Substitutions in an antibody Fv designed against YhbS

The target was the putative N-acetyltransferase YhbS from Mucilaginibacter.

Target sequence: MIIRIIEKTEYPKARKLCEACSYNGGLQDDDLVVMAEDDEFIGAVKICTEHGEKVLRGMQIDCARRRKGTGTLVLKFLRENIDRKDCYCIPYKHLKAFYGQIGFEEISPAGASCFLAERLTKYSANGLDVMVMKEKT

Starting Fv, numbered sequentially along each chain: VH: EVQLQQSGAELVKAGASVKLSCPASGLKITYREMHWVKQRPEQGLEWIGRIIPHEGNTKFDPKFQGKATITADTSSNTAYLQLSSLTSEDTAVYYCARVNFWTLKYWGQGTTLTVSS VL: DIQMTQSSSSFSVSLGDRVTITCKATEDIRNQLAWYQQKPGSAPRLLISGASRLETGVPSRFSGSGSGKDYTLSITSLQTEDVATYYCQQYKSDLYTFGGGTKLEIK

In silico complex, binder last:
């Protein structure tokens, strides 16, 4: 299994791959993408810049592949290679310990920007059991 | 904390070569870009080039093609800049820098190179 | 290759001034622009990325704006510690390029 950061020169090809695989999250020029693969695509995460904030957003890891510990390996890779100070994420609450492994802590929505608080509200209104977390140090 | 602790000042004769070092701590350099930047006395910043250490993949400003070589040793977490056929135009401060996302977040203190005749 | 032009090499300024520094690219760089501050004898310091995103620890009197080819760095209520040289830098290409720099000097 190979875990790597996608180079910007690869973004035109990566965008086409995302479209072909029905990944609807998109890929913006300033996104940083970490991808896990072996013979096939396993999964990816990205750090986006949205309204001046850095937001960690997971892509789906293909459940049919069922690679135990892939998510942990990807997050540890991010920890070793990217300083994520003041990055946010909005994960499911049952994943609190998972993101906690790399330094994320749950915060009050009042402690996040209006943009993130509104996104939390939207997700919660759609029935998702999520929380806002912030990378401290 | 992330630190780039560049090697000390160098005084080198024209026509010789020099190799400057940039050991990094606090983050791995293996999969992220290490960059080098030149600044002549009283002049602006000039981008020299960068390396992605894992692949050995380099890019250079055309002005430095044939002048500069950038290498890295991932086991020591150190990037290197080698300059060949030194002239007085190579007298400058040389900075190493490490990206965090795509911008030069972490900078070394600079190494002063003086080329003597 | 993408060239970056800062039209003024220096400004004479007074404490408390609003200062605007401009930077122009030879092509659309889609906000992939950074601003650096450099004080004499020191390494550059990253202030702004993505044309407008302030780096952690940078005072809020600094701001960045612009799009396409044209970008600005603004300092409201100039302080003594802001006396420095300011560089823009594009990272749209993997061949990074800096502007020529703009030095602020107190009158």
């Amino acid at each position: 299994m190979i875990i790597r950061i996608i180079e910007k020169t690869e973004y035109p090809k990566a965008r086409k791959l995302c479209e072909a695989c029905s990944y609807n999250g998109g890929l913006q020029d300033d996104d940083l993408v970490v991808m896990a693969e072996d013979d096939e695509f396993i999964g990816a995460v990205k750090i986006c810049t949205e309204h001046g904030e850095k937001v960690l957003r997971g892509m789906q890891i293909d459940c049919a592949r069922r690679r135990k510990g892939t998510g942990t390996l990807v997050l540890k890779f991010l920890r070793e290679n990217i300083d994520r100070k003041d990055c946010y994420c909005i994960p499911y609450k049952h994943l609190k310990a998972f993101y906690g492994q790399i330094g994320f802590e749950e915060i009050s929505p009042a402690g996040a920007s209006c943009f993130l608080a509104e996104r939390l509200t939207k997700y919660s209104a759609n029935g998702l059991d999520v929380m806002v977390m912030k990378e401290k140090t | 904390e992330v630190q780039l602790q560049q090697s000390g000042a160098e005084l080198v004769k024209a026509g010789a070569s020099v190799k400057l070092s940039c050991p990094a701590s606090g983050l791995k350099i293996t999969y992220r870009e290490m960059h080098w930047v030149k600044q002549r006395p009283e002049q602006g910043l000039e981008w020299i080039g960068r390396i992605i250490p894992h692949e050995g993949n380099t890019k250079f400003d055309p002005k430095f093609q044939g002048k500069a070589t950038i290498t890295a040793d991932t086991s020591s977490n150190t990037a290197y800049l080698q300059l060949s056929s030194l002239t007085s135009e190579d007298t400058a401060v040389y900075y190493c820098a490490r990206v965090n996302f795509w911008t030069l977040k972490y900078w070394g203190q600079g190494t002063t190179l003086t080329v003597s005749s | 290759d993408i060239q970056m032009t800062q039209s003024s090499s220096s400004f004479s300024v007074s404490l408390g001034d609003r200062v605007t520094i401009t930077c122009k690219a030879t092509e659309d760089i889609r906000n992939q622009l950074a601003w650096y501050q450099q004080k004499p004898g020191s390494a550059p310091r990253l202030l702004i990325s993505g044309a407008s995103r302030l780096e952690t620890g940078v005072p809020s009197r600094f701001s960045g704006s612009g799009s396409g080819k044209d970008y600005t760095l603004s300092i409201t209520s100039l302080q003594t510690e802001d006396v420095a040289t300011y560089y823009c830098q594009q990272y749209k290409s993997d061949l990074y390029t800096f502007g020529g720099g703009t030095k602020l000097e107190i009158k």

All structures and binding outcomes described here were predicted by a model, and none was measured experimentally.

The first mutant carried heavy-chain R32K, replacing a CDR-H1 arginine that lay against target I5, N81 and I82. Predicted affinity decreased sharply relative to the starting design, which remained the baseline. The model could not place the mutant with confidence. Because lysine kept the positive charge, the reach or flat guanidinium group of arginine probably mattered.

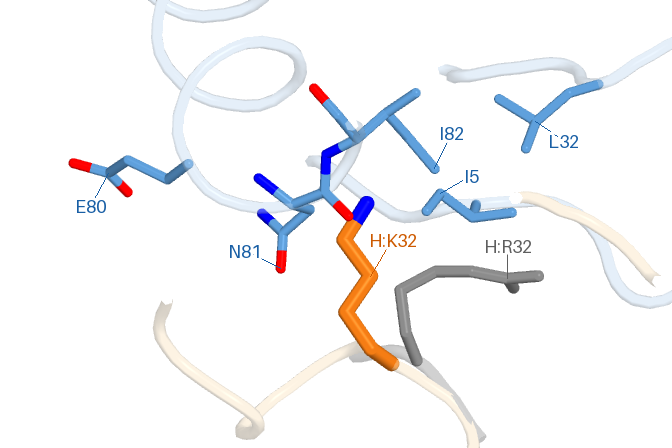
Heavy-chain R32K overlaid on the baseline pose, with the old side chain gray, the new one orange, and target I5, L32, E80, N81 and I82 blue. Only one of the repeated predictions is pictured each time, with dashes for its possible hydrogen bonds; the text counts only contacts that most of the models share.

Heavy-chain N57H altered a CDR-H2 asparagine that only grazed target E7. With histidine in place, the target was predicted to be engaged less well than by the baseline. No reliable pose emerged, and the marginal original contact did not explain the loss.

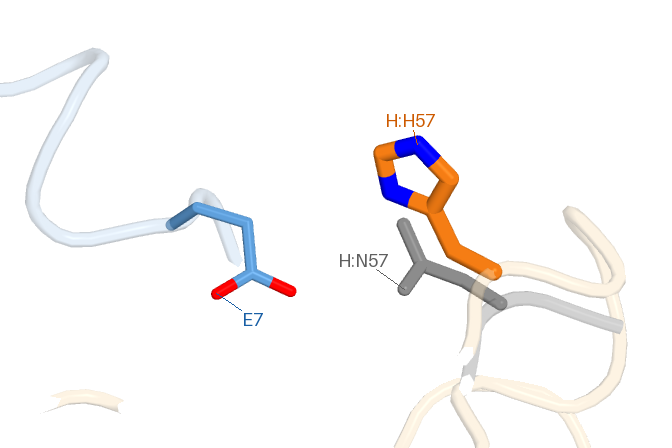
Heavy-chain N57H with target E7.

Light-chain Y96R replaced a CDR-L3 tyrosine that had no consistent contact with the target. Modelled binding rose, and this mutant became the baseline. The arginine made no consistent contact either, and heavy-chain Y31 lost its packing against target N81, so the contacts did not account for the gain.

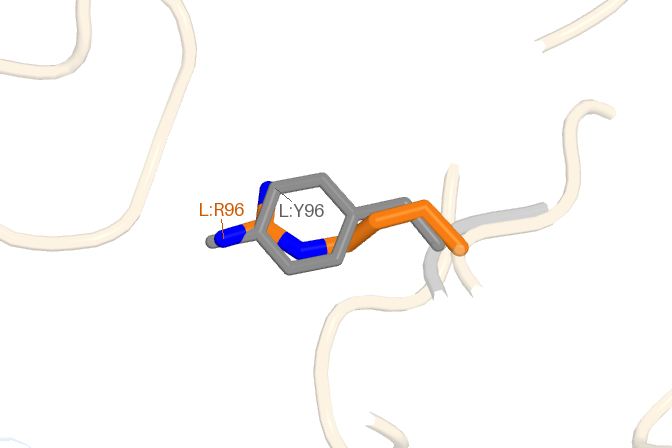
Light-chain Y96R, with no target residue near enough to be drawn.

The next mutant combined heavy-chain L27F with light-chain Q32W and R53W. The leucine had rested on target N81, the glutamine had hydrogen-bonded to K8, and the arginine had lain against G52 and the like-charged K54. Predicted affinity fell far below the baseline, and the complex could not be modelled reliably. Three bulky aromatics may have crowded the interface, although their effects were not separable.

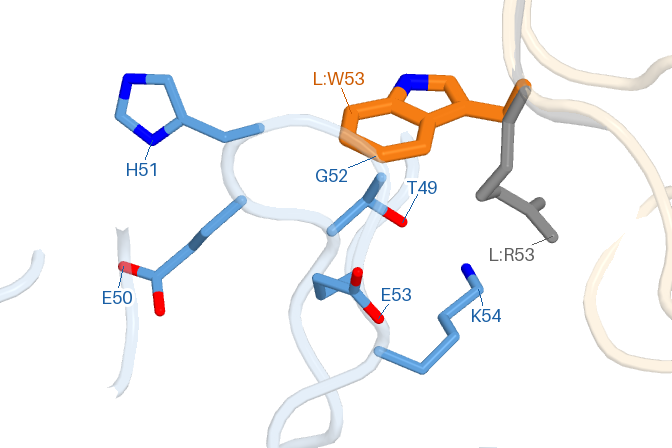
Light-chain R53W overlaid on the baseline pose, with target T49, E50, H51, G52, E53 and K54.

Heavy-chain N57Y and F101W were tested with light-chain Y91H. F101, in CDR-H3, had nestled among target L32, I47, K54 and I82, Y91 had hydrogen-bonded to target D30, and N57 had no persistent contact. With these substitutions, predicted engagement was much poorer than for the baseline, and the pose was uncertain. An oversized ring in a largely hydrophobic pocket or a disrupted hydrogen bond could have contributed.

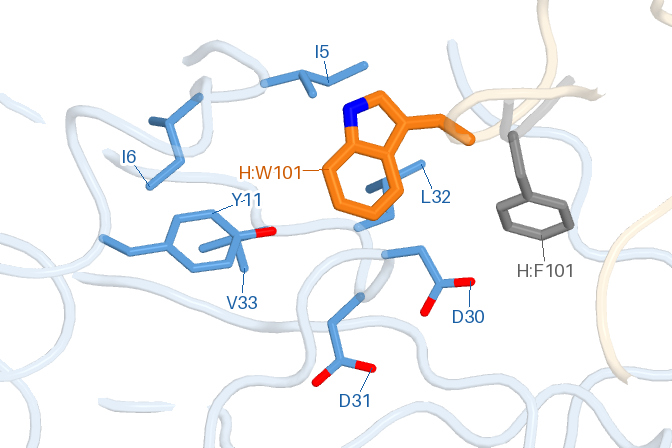
Heavy-chain F101W with target I5, I6, Y11, D30, D31, L32 and V33.

Heavy-chain F101N changed the same pocket residue, alongside light-chain R30Y and G50R. Light-chain R30 had formed a salt bridge with target D29, and G50 had brushed target D30. Binding dropped steeply according to the model, which found no dependable pose. Removing the ring, removing the salt bridge and adding bulk at a glycine were all plausible causes.

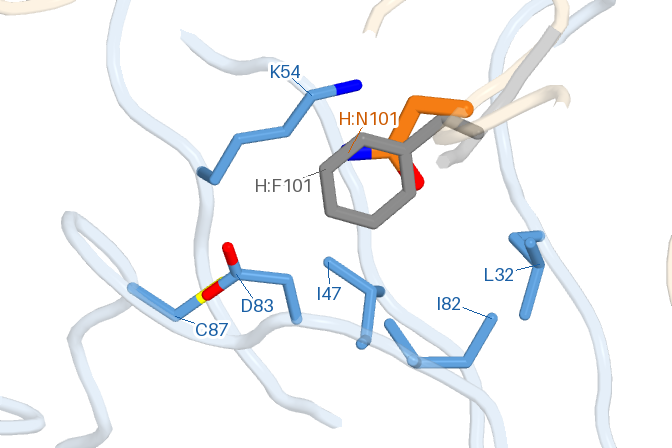
Heavy-chain F101N overlaid on the baseline pose, with target L32, I47, K54, I82, D83 and C87.

Heavy-chain R32Y replaced the arginine that, in the current baseline, packed against target I5. Predicted affinity decreased greatly, and the mutant could not be positioned confidently. Neither lysine's charge nor tyrosine's flat surface had been enough, suggesting that the site favored arginine's combination of length, shape and charge.

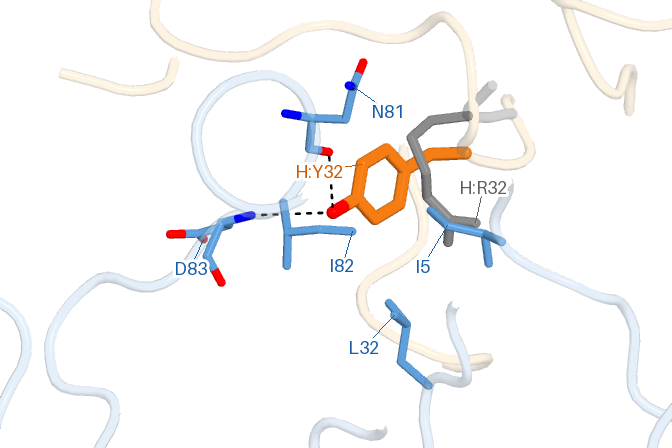
Heavy-chain R32Y with target I5, L32, N81, I82 and D83.

Heavy-chain F101Y added a hydroxyl to the ring lying among target L32, I47, K54 and I82. With tyrosine in place, the target was predicted to be engaged better, and the substitution was carried forward. The ring no longer packed against target L32 but kept its other three partners and gained a hydrogen bond to D86. Target D86 also exchanged a hydrogen bond with light-chain T56 for a salt bridge with light-chain R53. Tyrosine apparently suited a hydrophobic pocket with an acidic rim.

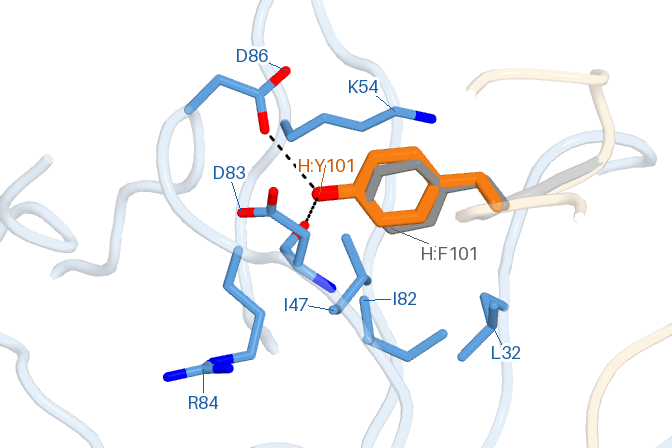
Heavy-chain F101Y with target L32, I47, K54, I82, D83, R84 and D86.

Heavy-chain E33Q was combined with light-chain K92L and D94E. E33 had sat near the like-charged target E7, while neither light-chain residue had a stable contact. Modelled binding rose, and all three substitutions entered the baseline. Heavy-chain Q33 hydrogen-bonded to target E7, light-chain E94 reached target T9, and light-chain L92 remained without a regular partner. Heavy-chain Y31 and W102 gained packing against target R4 and E7, respectively. Turning a repulsion into a hydrogen bond was a plausible explanation, but E33Q was not tested alone.

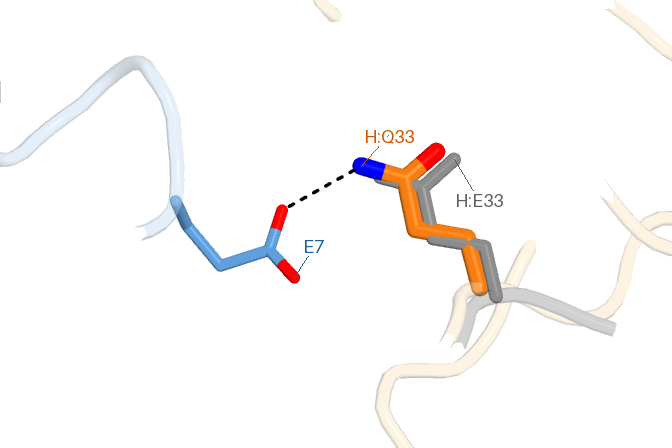
Heavy-chain E33Q with target E7.

Heavy-chain I52K introduced a positive charge where a CDR-H2 isoleucine had leaned on target E7. Predicted affinity decreased sharply relative to the baseline. The lysine kept that packing and formed a salt bridge with E7, but E7 lost its hydrogen bond to heavy-chain Q33 and its contact with heavy-chain W102, and now lay near the like-charged light-chain E94. The new ion pair seemingly cost more in neighboring interactions than it supplied.

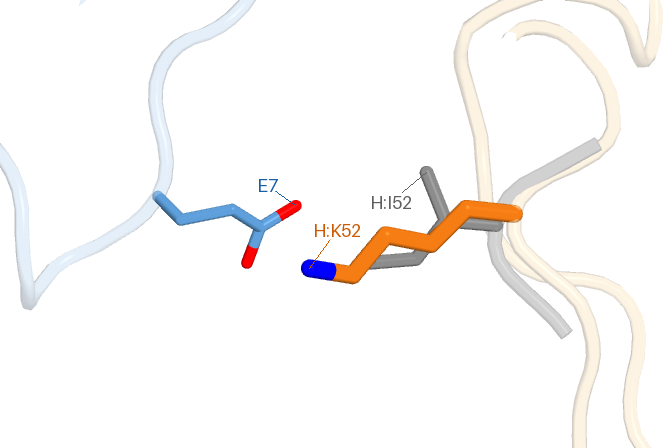
Heavy-chain I52K with target E7.

Light-chain E94D restored the original aspartate in place of the glutamate touching target T9. With this reversion, the target was predicted to be engaged about as well as by the baseline, which kept E94. The shorter side chain only skimmed T9, implying that this contact had contributed little to the earlier three-substitution gain.

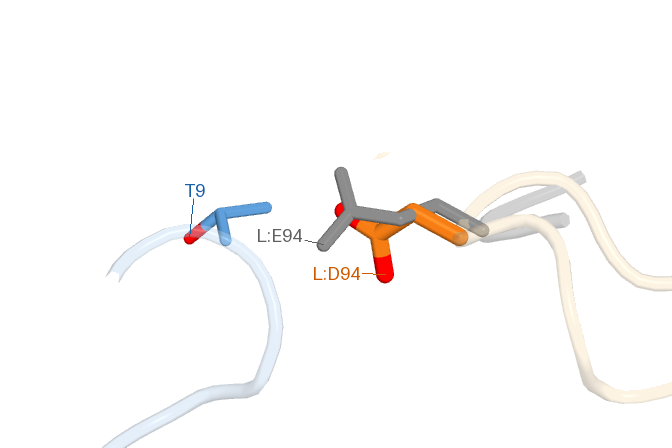
Light-chain E94D with target T9.

Heavy-chain K28R exchanged a CDR-H1 lysine that held target E80 through both a salt bridge and a hydrogen bond between backbones. Modelled binding held roughly steady, and K28 was retained. Arginine preserved the backbone bond but not the salt bridge, which therefore appeared dispensable.

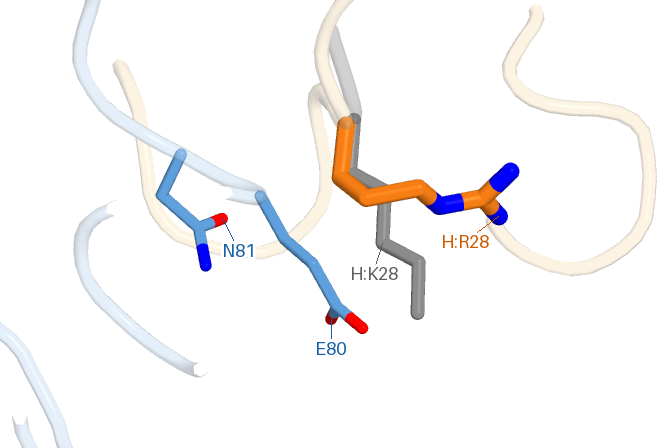
Heavy-chain K28R with target E80 and N81.

Heavy-chain L27P, Y31L and Y101H were introduced together. L27 had contacted target N81, Y31 had covered target R4, F77 and N81, and Y101 had packed against target I47, K54, I82 and D86, hydrogen-bonding to the last. Predicted affinity was far lower than that of the baseline, and no trustworthy pose was obtained. Proline may have distorted CDR-H1, and the smaller replacements for both tyrosines may have reduced packing.

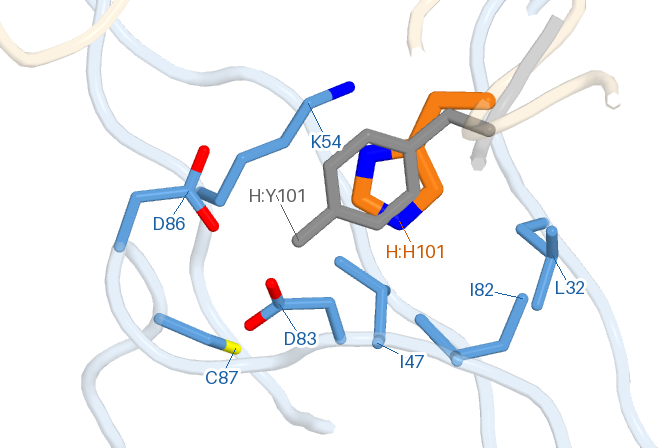
Heavy-chain Y101H overlaid on the baseline pose, with target L32, I47, K54, I82, D83, D86 and C87.

Another mutant carried heavy-chain K28N, R32L and T103P. K28 had paired with target E80, R32 had touched target I5 and formed a salt bridge with E7, and T103 had no lasting contact. With these in place, predicted engagement was much worse than for the baseline. The asparagine only grazed target E80 and N81, the leucine packed against I5, N81 and I82, and the proline found no consistent partner. Light-chain T56 and Y91 gained contacts with target K85 and K8, respectively, but heavy-chain Y31 lost target R4 and heavy-chain Y101 lost target D86. Missing polar bonds or a reshaped CDR-H3 could have been responsible.

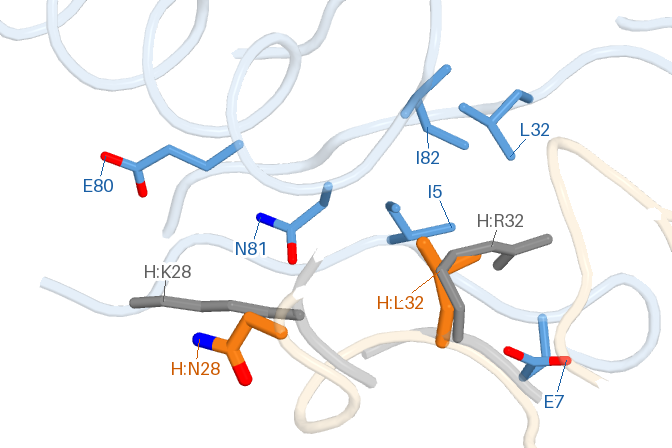
Heavy-chain R32L and K28N with target I5, E7, L32, E80, N81 and I82.

Heavy-chain N100W replaced a CDR-H3 asparagine that sat against target D83 and hydrogen-bonded to its backbone. Computed binding dropped steeply, leaving the pose unresolved. The large indole probably could not reproduce the close polar fit of a small amide against this target loop.

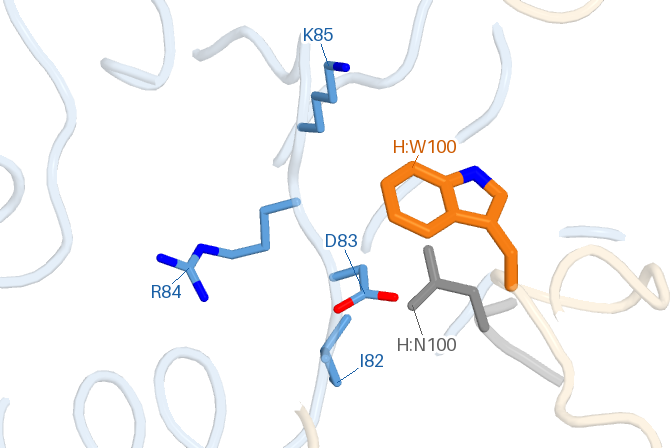
Heavy-chain N100W with target I82, D83, R84 and K85.

Heavy-chain Y101S kept a hydroxyl but removed the ring that contacted target I47, K54, I82 and D86. Predicted affinity decreased greatly relative to the baseline. Serine made only glancing contact with target D30 and L32, and light-chain R53 lost its salt bridge to target D86. The ring was probably needed both to fill the pocket and to carry the hydroxyl to its rim.

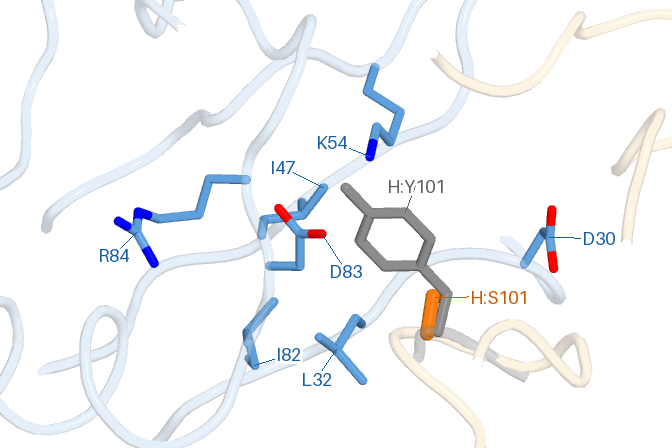
Heavy-chain Y101S with target D30, L32, I47, K54, I82, D83 and R84.

The best design overall carried heavy-chain E33Q and F101Y with light-chain K92L, D94E and Y96R. Its predicted binding was far better than that of the starting Fv, and its interface was modelled with confidence.

Final sequence: VH: EVQLQQSGAELVKAGASVKLSCPASGLKITYRQMHWVKQRPEQGLEWIGRIIPHEGNTKFDPKFQGKATITADTSSNTAYLQLSSLTSEDTAVYYCARVNYWTLKYWGQGTTLTVSS VL: DIQMTQSSSSFSVSLGDRVTITCKATEDIRNQLAWYQQKPGSAPRLLISGASRLETGVPSRFSGSGSGKDYTLSITSLQTEDVATYYCQQYLSELRTFGGGTKLEIK

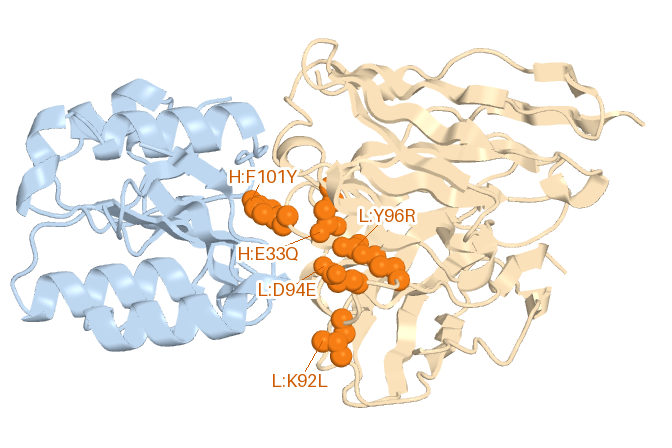
The final complex, with the target pale blue, the binder pale orange, and side chains that differ from the start as orange spheres.

Taken together, the predictions favored an interface carried mainly by CDR-H3 and CDR-H1. On the heavy chain, they preferred tyrosine at 101 to fill the target's I47, K54 and I82 pocket and reach D86, and a small amide at 100 against the target D83 backbone. Around target E7, they favored heavy-chain arginine at 32, isoleucine at 52 and probably neutral glutamine at 33. Heavy-chain L27, Y31, R98, W102 and Y106 and light-chain R30, Q32 and R53 supplied further packing and polar bonds, although none was substituted alone. Light-chain 96 favored arginine over tyrosine for reasons the contacts did not reveal, while heavy-chain 28 accepted lysine or arginine and light-chain 94 either acidic residue. The predictions argued against losing the ring at heavy-chain 101, adding bulk at 100, replacing arginine at 32, placing histidine at 57, or adding a salt bridge at 52 at the expense of existing contacts.